The target is a nucleotidyltransferase family protein from an Ignavibacteria bacterium, possibly just one domain of it. Its site spans helices, strands and loops, mixing hydrophobic and charged side chains. The binder is a nanobody. Every structure and binding effect here comes from evaluating computer-built interfaces, not from measurement.

Target: MTEELDTLRRVVGKLEEGGFNYMLTGSMAMGFYSIPRMTRHSDIVIVLSDKDIGKFVRLFEEDFFVDEYMVRESWNSKLMFNIFDKKSLFKIDFIIMQNENYEVLKFERKRRFTFEGFEINVISIEDLIVSKLFWARNSESQSS

Starting nanobody: EVQLVESGGGLVQAGGSLRLSCVASGIIIGNHLMAWYRQPPGNERDWVATINREKLSYADSVKGRFTVSRDNAKNTLYLQMNSLEPEDTATYYCWDMRSEIWGQGTLVTVSS

The two are predicted to dock like this:
């Protein structure tokens, strides 16, 4: 399959193995709803506690560029962090889920897809649309 | 402006050694993750070595022959390449994870 899907499959496999709660969002998620997109990264929302950061890093560090200090920095400041597949350099952006009512509801509504021999959790189409609208509005505000 | 500039490449006979430098400007490289890649002629870029804090890692094809290091006082990443083989012929690039910037590359040619 494509390098991007192979990277995503391996990332999801590691997240499932480690018992992490996650969902795919962003442009890559739109492809699962028959809206093809060309993208150079994937966006994944992850539930991540500070005590599990070490486990996360160990799951990924052999095959991916991951920097534990960057992950801890991002966790403390409630921002995103990234990892890079060493093989393809495809980027995965991890968004740390905030414990807010709507964020929890989005996770409850996530959908399970079976795709090319692996299963993946994906944001619902309804929540994907809402998230894209909020993101676009915030980006316009910041750029003005 | 963040830049990474590689140097130290050249023509060397098999069994020889070279030391590559990657000088950073516009950032302080500190202790965060940096890597060396190489692109053989007509091929894709391959990972060579990584330095993250004090942790070093290497591709199997270069283990025992190549050593990555850095000198924070000079804001420079190094790749010491020993026991060079013709298969090591490539353009060598440094990469910085935090800034996501590549250097422009330095050519290493290993003749038999």
């Amino acid at each position: 399959m494509t390098e991007e899907l192979d990277t995503l499959r391996r990332v999801v496999g590691k997240l499932e193995e480690g018992g992490f709660n996650y969902m795919l969002t962003g442009s890559m998620a739109m492809g699962f709803y028959s809206i093809p997109r060309m993208t150079r990264h994937s966006d994944i929302v992850i539930v991540l506690s500070d005590k599990d950061i070490g486990k996360f890093v160990r799951l990924f560090e052999e095959d991916f560029f991951v920097d534990e200090y960057m992950v801890r920095e991002s966790w403390n400041s409630k921002l995103m962090f990234n990892i890079f597949d060493k093989k393809s350099l495809f980027k995965i952006d991890f968004i740390i889920m905030q414990n807010e009512n709507y964020e929890v509801l989005k996770f409850e509504r996530k959908r399970r897809f079976t795709f090319e021999g692996f299963e993946i959790n994906v944001i619902s189409i309804e929540d994907l649309i809402v998230s894209k609208l909020f993101w676009a509005r915030n980006s316009e505000s910041q750029s003005s | 402006e963040v830049q990474l500039v590689e140097s130290g490449g050249g023509l060397v006979q098999a069994g020889g050694s070279l030391r590559l430098s990657c000088v950073a400007s516009g950032i302080i490289i500190g202790n965060h993750l940096m890597a060396w890649y190489r692109q053989p002629p007509g091929n894709e870029r391959d990972w060579v070595a990584t330095i993250n804090r004090e942790k070093l890692s290497y591709a199997d094809s270069v283990k025992g022959r190549f050593t990555v290091s850095r000198d924070n006082a000079k804001n420079t990443l190094y790749l010491q390449m020993n026991s060079l083989e013709p298969e090591d012929t490539a353009t060598y690039y440094c990469w910085d994870m935090r800034s996501e910037i590549w250097g422009q590359g330095t050519l290493v040619t290993v003749s038999s």

Numbering runs sequentially along each chain. Initially, the binder's Leu33, Ala35, Tyr37, Trp47, Thr50, Trp95 and Met97 surround the target's Phe65. Each candidate is compared with the parent, the best design so far.

## Positions 53 and 97

What happens when the binder's arginine 53 goes to phenylalanine and methionine 97 to arginine? The predicted loss is large. In the parent, Arg53 in CDR2 forms a salt bridge with target Asp67 and leans on Tyr69, while Met97 in CDR3 touches target Phe65, Asp67, Met70 and Phe84. The candidate cannot be placed reliably, and the two effects cannot be separated here.

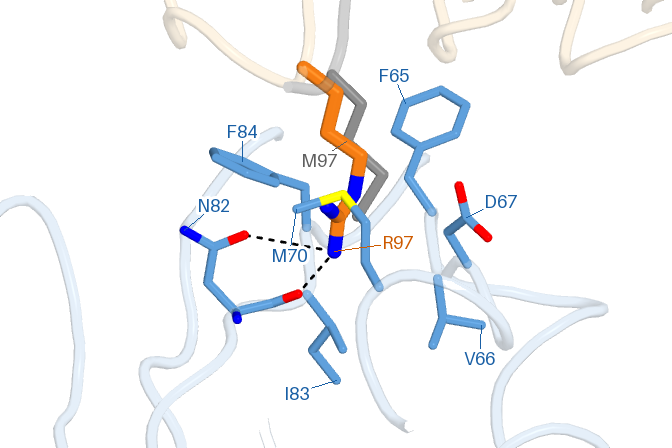
Methionine 97 to arginine near target Phe65, Asp67, Met70 and Phe84, with the old side chain gray, the new orange and target residues blue. Only one of the repeated predictions is pictured each time, with dashes for its possible hydrogen bonds; only those that persist from model to model count as bonds in the text.

## Position 95

How does tryptophan 95 to phenylalanine, in CDR3, fare? It scores below the parent. The smaller ring still meets target Phe65 and Phe84, and binder Glu100 gains a hydrogen bond to target Asn82, so the contacts do not explain the drop.

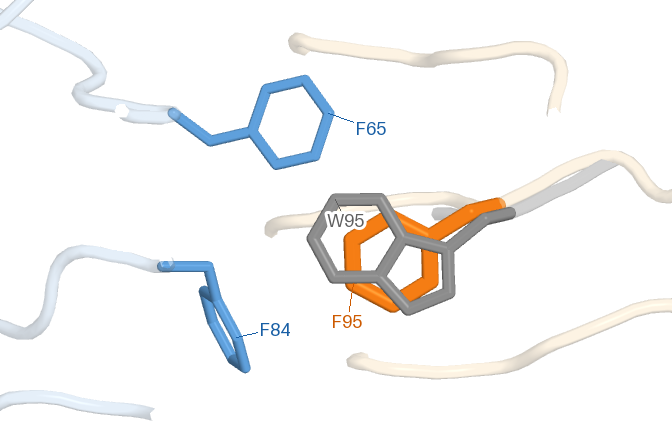
Tryptophan 95 to phenylalanine beside target Phe65 and Phe84.

## Position 53

What about arginine 53 to phenylalanine alone? It is predicted to impair binding. The neutral ring cannot pair with target Asp67, and it also loses hold of Tyr69. The drop is milder than in the double mutant, suggesting that Arg97 added harm there.

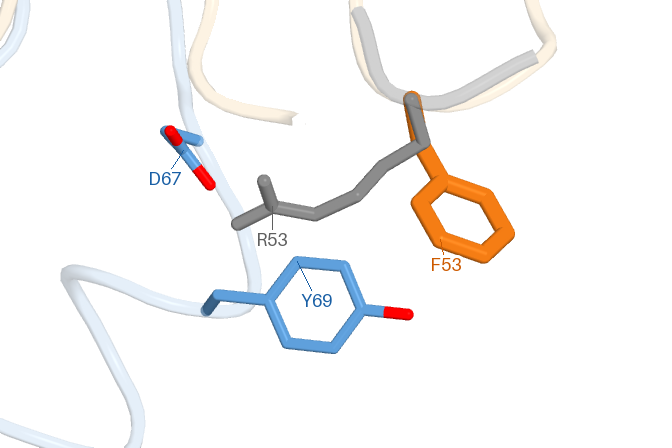
Arginine 53 to phenylalanine near target Asp67 and Tyr69.

## Position 98

What does arginine 98 to histidine do in CDR3? It brings a predicted gain. A salt bridge with target Glu73 gives way to a hydrogen bond with Asp67 and contact with Met70, which the compact, polar ring may suit. His98 is carried forward.

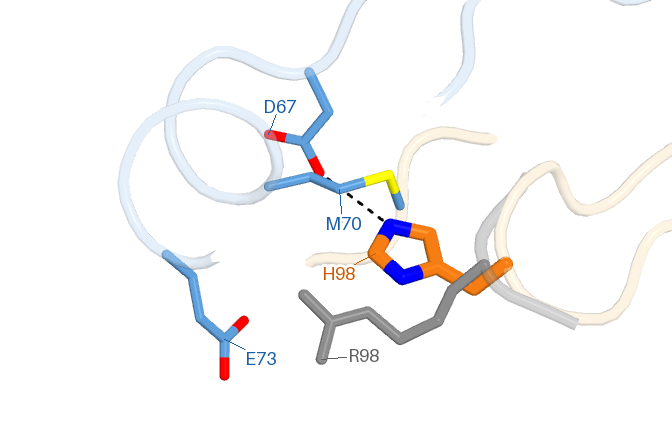
Arginine 98 to histidine among target Asp67, Met70 and Glu73.

## Positions 50 and 95

Now, what of threonine 50 to aspartate with tryptophan 95 to valine? The calculation favors the pair. In CDR2, Asp50 keeps threonine's contact with target Phe65 and adds a salt bridge to Lys86. Val95 gives up tryptophan's contacts with target Phe65, Phe84 and Leu89, while binder Asn52 gains a hydrogen bond to the backbone of target Val66. This candidate alone cannot apportion credit, and both mutations join the parent.

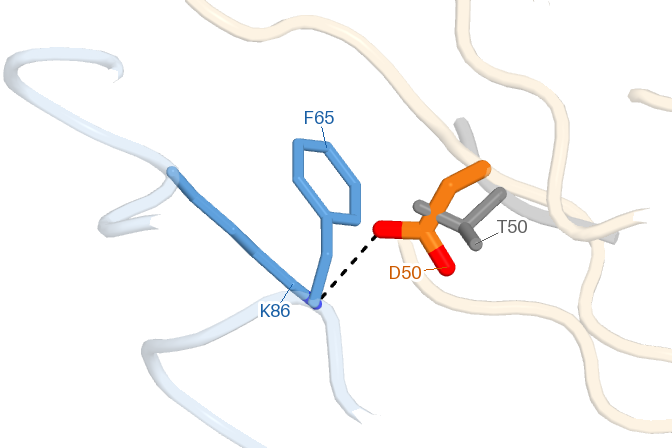
Threonine 50 to aspartate beside target Phe65 and Lys86.

## Positions 55 and 100

Where do lysine 55 to tyrosine and glutamate 100 to valine lead? To a large predicted loss. Lys55 in CDR2 had paired with target Glu61, and Glu100 in CDR3 with target Lys91 while touching Phe84. No dependable binding arrangement emerges, plausibly because neutral side chains cannot maintain these salt bridges.

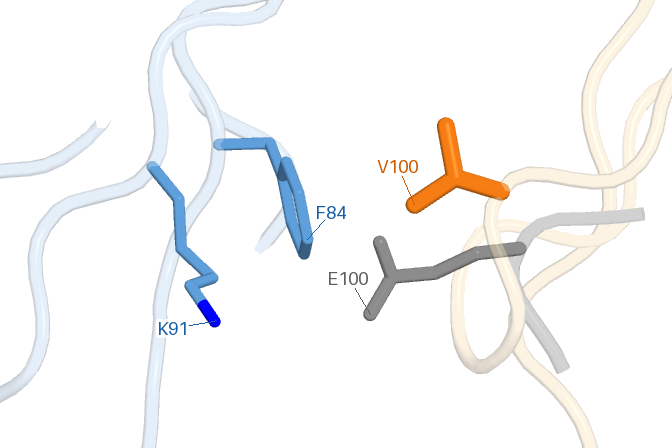
Glutamate 100 to valine near target Phe84 and Lys91.

## Positions 33 and 55

What follows from leucine 33 to valine with lysine 55 to methionine? The candidate scores far below the parent. Val33 in CDR1 keeps leucine's contact with target Phe65 and adds Asp67. Met55 still touches target Glu61 but cannot form the salt bridge, and binder Glu44 lies near the like-charged target Glu3. The missing lysine charge is a plausible cause, though neither mutation is isolated.

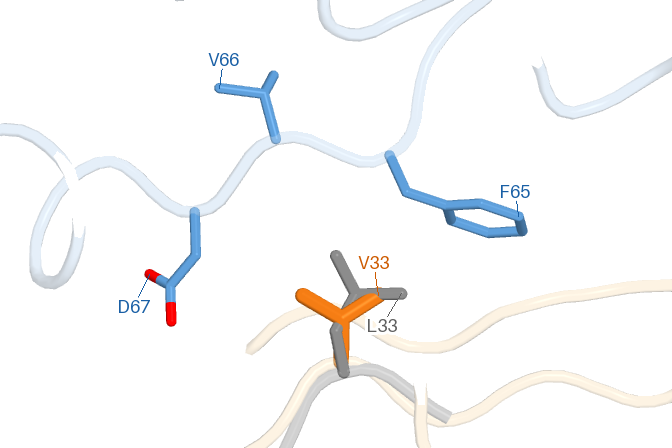
Leucine 33 to valine beside target Phe65, Val66 and Asp67.

## Position 52

How is asparagine 52 to serine, in CDR2, judged? The calculation disfavors it. Serine, perhaps too short, loses the hydrogen bond to the backbone of target Val66. Binder Leu33 now touches Val66, but neighboring Arg53 loses its bridge to target Asp67, suggesting that Asn52 helps position the loop.

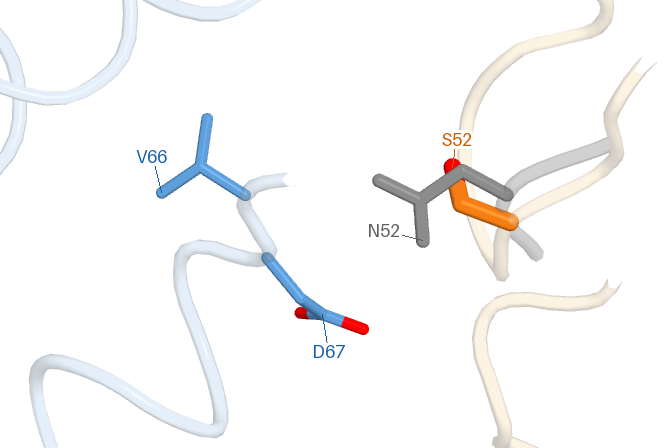
Asparagine 52 to serine near target Val66 and Asp67.

## Position 33

And leucine 33 to arginine? It is predicted to impair binding severely. Leucine had rested against target Phe65, whereas the candidate's placement is uncertain. A long, charged side chain probably fits poorly in the hydrophobic cluster around that ring.

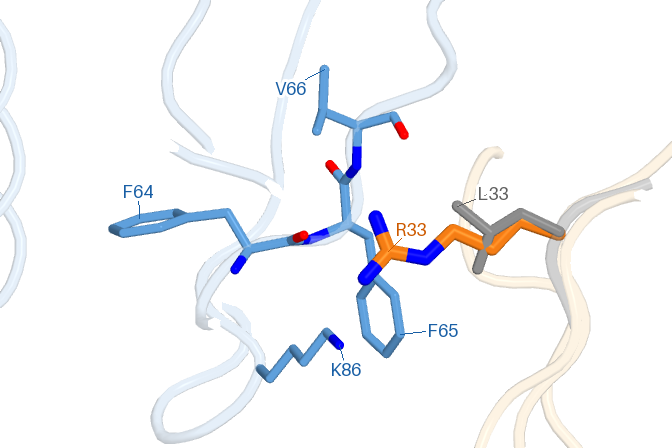
Leucine 33 to arginine, laid onto the parent's pose near target Phe64, Phe65, Val66 and Lys86.

## Back to position 98

What if histidine 98 goes back to arginine? The prediction is essentially unchanged. In this parent histidine's only steady partner is target Met70, and arginine touches it too. Histidine's earlier advantage seems to depend on the surrounding sequence. The parent keeps His98.

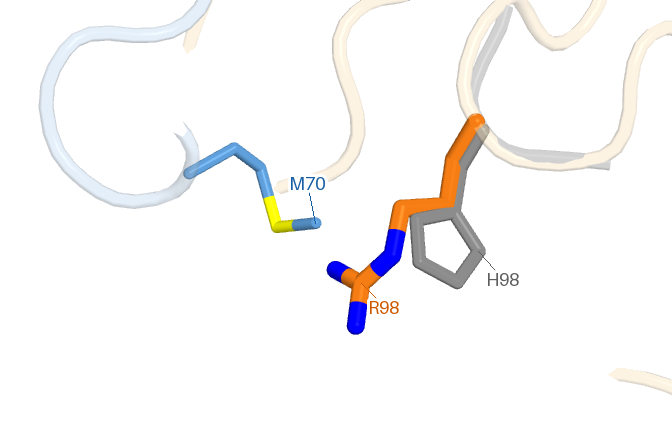
Histidine 98 to arginine beside target Met70.

## Back to position 52

How does asparagine 52 to tyrosine compare? It scores far below the parent. Tyrosine touches and hydrogen-bonds to target Asp67, replacing the backbone bond to Val66. Binder Arg53 again loses its salt bridge, and binder Glu44 sits near target Glu3. Both smaller and larger replacements thus appear to disturb the same arrangement.

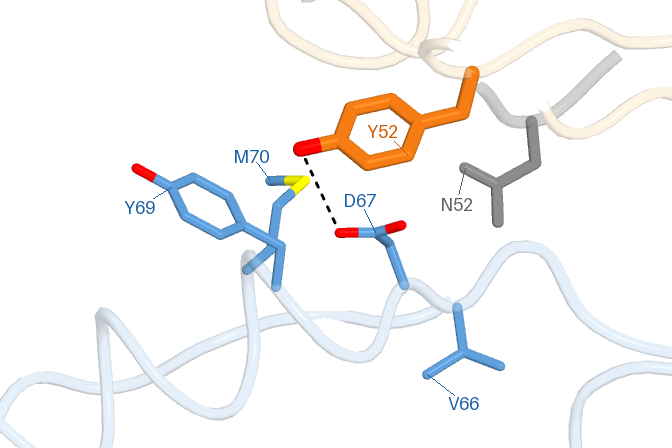
Asparagine 52 to tyrosine among target Val66, Asp67, Tyr69 and Met70.

## Position 50

What comes of returning aspartate 50 to threonine? A large predicted loss. Threonine cannot form the salt bridge to target Lys86, and the model no longer settles on a trustworthy complex. With Val95 present, Asp50 appears essential, so valine alone is unlikely to explain the earlier gain.

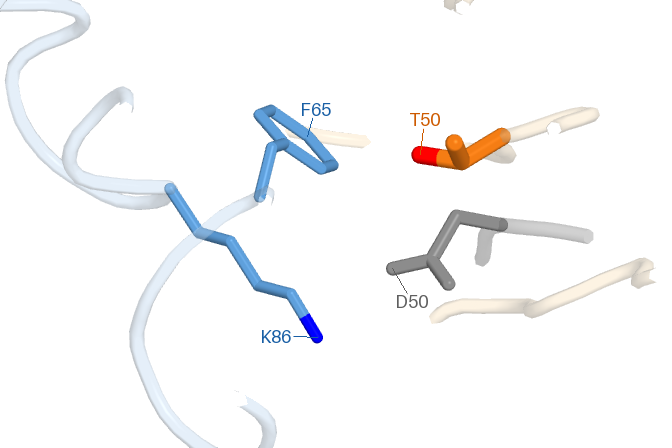
Aspartate 50 to threonine near target Phe65 and Lys86.

## Back to position 53

What does arginine 53 to lysine yield? It is disfavored by the calculation. Although still positive, lysine holds neither target Asp67 nor Tyr69. Arginine's reach and flat guanidinium group probably matter as well as its charge.

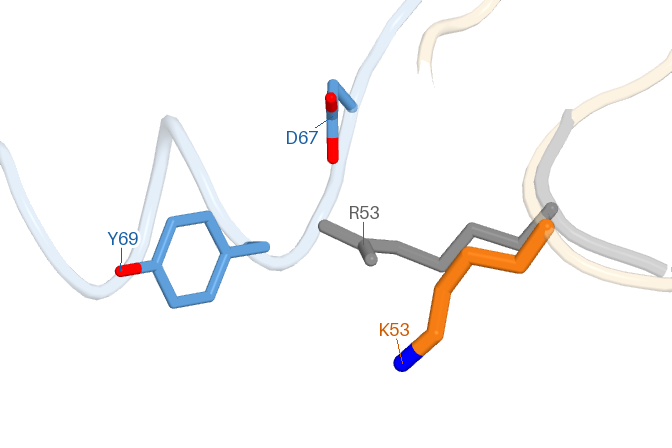
Arginine 53 to lysine near target Asp67 and Tyr69.

## Positions 53 and 97 again

Consider arginine 53 to phenylalanine with methionine 97 to tryptophan: what results? Predicted binding falls sharply. The parent's Arg53 engages target Asp67 and Tyr69, and its Met97 lies against target Phe65 and Phe84, but the candidate finds no convincing fit. Tryptophan may crowd that patch, although Phe53 already scored lower in an earlier parent.

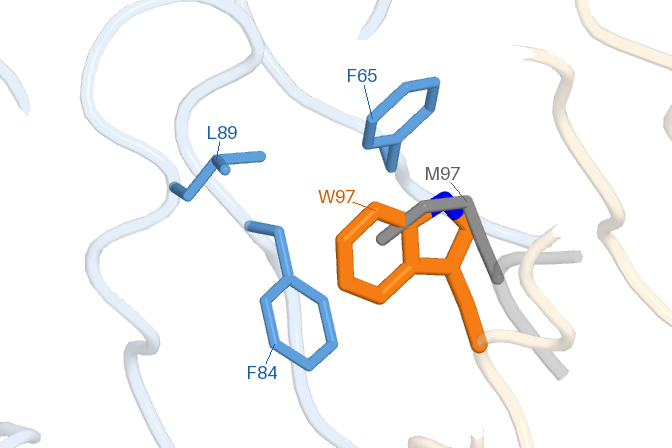
Methionine 97 to tryptophan near target Phe65, Phe84 and Leu89.

## Positions 53 and 55

How do arginine 53 to glycine and lysine 55 to isoleucine fare? Together they score far below the parent. Neither new residue holds the target, so the links to its Asp67, Tyr69 and Glu61 vanish. Binder Asn52 also loses its backbone bond, and binder Glu44 approaches target Glu3. CDR2 seems to need its positive charges against this acidic stretch.

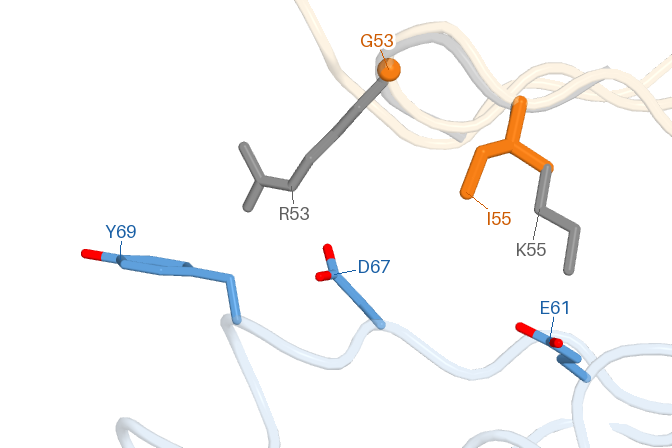
Arginine 53 to glycine and lysine 55 to isoleucine near target Glu61, Asp67 and Tyr69.

## Positions 33 and 50

What about leucine 33 to lysine with aspartate 50 to tyrosine? The calculation strongly disfavors them. Both original residues touched target Phe65, and Asp50 also paired with target Lys86. The candidate cannot be positioned with confidence. Added charge beside the ring or the missing acid could each be responsible, in line with the single mutations at these positions.

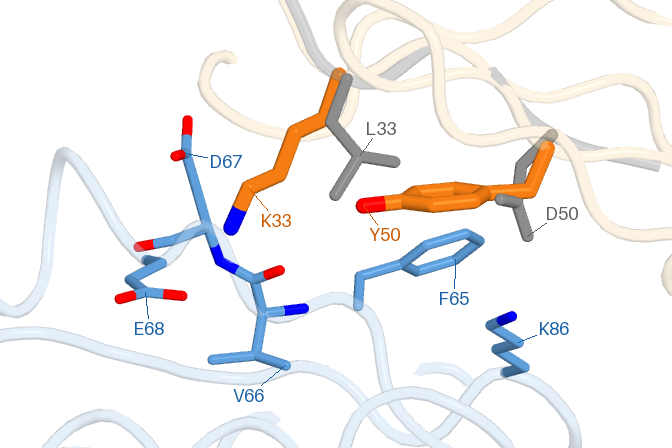
Leucine 33 to lysine and aspartate 50 to tyrosine, laid onto the parent's pose near target Phe65, Asp67 and Lys86.

## Positions 52 and 53

What is the effect of asparagine 52 to serine with arginine 53 to serine? It is a predicted loss. Ser52 lacks the backbone bond to target Val66, and Ser53 only grazes Asp67 and Tyr69, without a salt bridge. Binder Leu33 gains contact with target Val66 and Asp67, apparently too little to compensate.

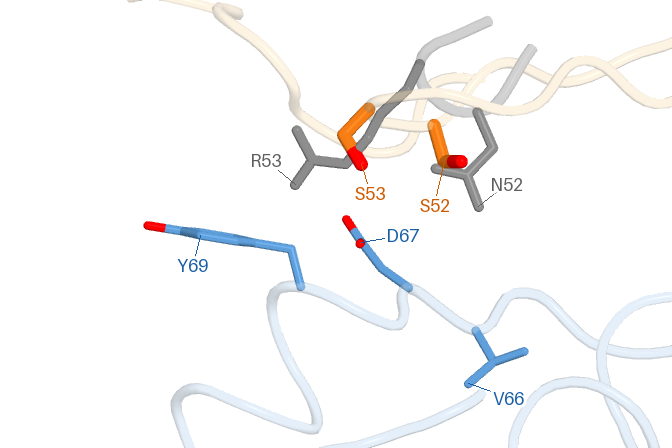
Asparagine 52 to serine and arginine 53 to serine near target Val66, Asp67 and Tyr69.

## What the predictions favor

The best design combines threonine 50 to aspartate, tryptophan 95 to valine and arginine 98 to histidine. It scores far above the start, with moderate confidence in its modelled interface.

Final nanobody: EVQLVESGGGLVQAGGSLRLSCVASGIIIGNHLMAWYRQPPGNERDWVADINREKLSYADSVKGRFTVSRDNAKNTLYLQMNSLEPEDTATYYCVDMHSEIWGQGTLVTVSS

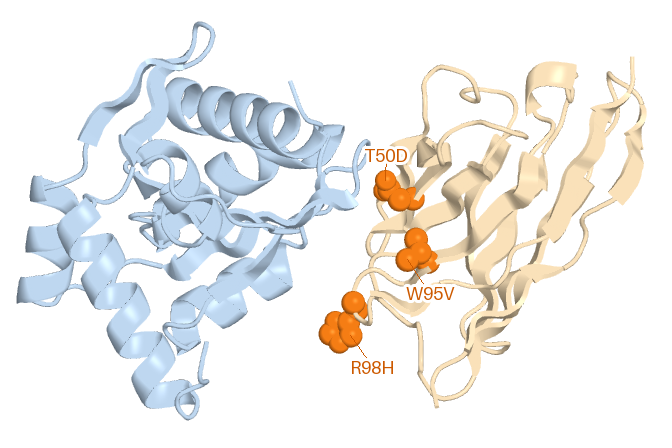
The final complex, with the target pale blue, the binder pale orange and side chains differing from the start as orange spheres.

The predictions favor a largely hydrophobic cradle for target Phe65, formed by binder Leu33, Ala35, Tyr37, Trp47 and Met97. Binder Tyr37 and Trp102 also cover target Leu89, though the framework contacts are never varied.

Around this core, the calculation prefers matched polar partners: binder Asp50 for target Lys86, Asn52 for the Val66 backbone, and Arg53 for Asp67 and Tyr69. Binder Lys55 facing target Glu61 and Glu100 facing Lys91 look worth keeping, although they change only in double mutants, as does Met97. Position 95 accepts a small valine alongside Asp50, and position 98 takes histidine or arginine in the final design.

The predictions advise against positive charge at binder position 33, losing the acid at 50, shrinking or enlarging Asn52, and replacing Arg53, even with lysine.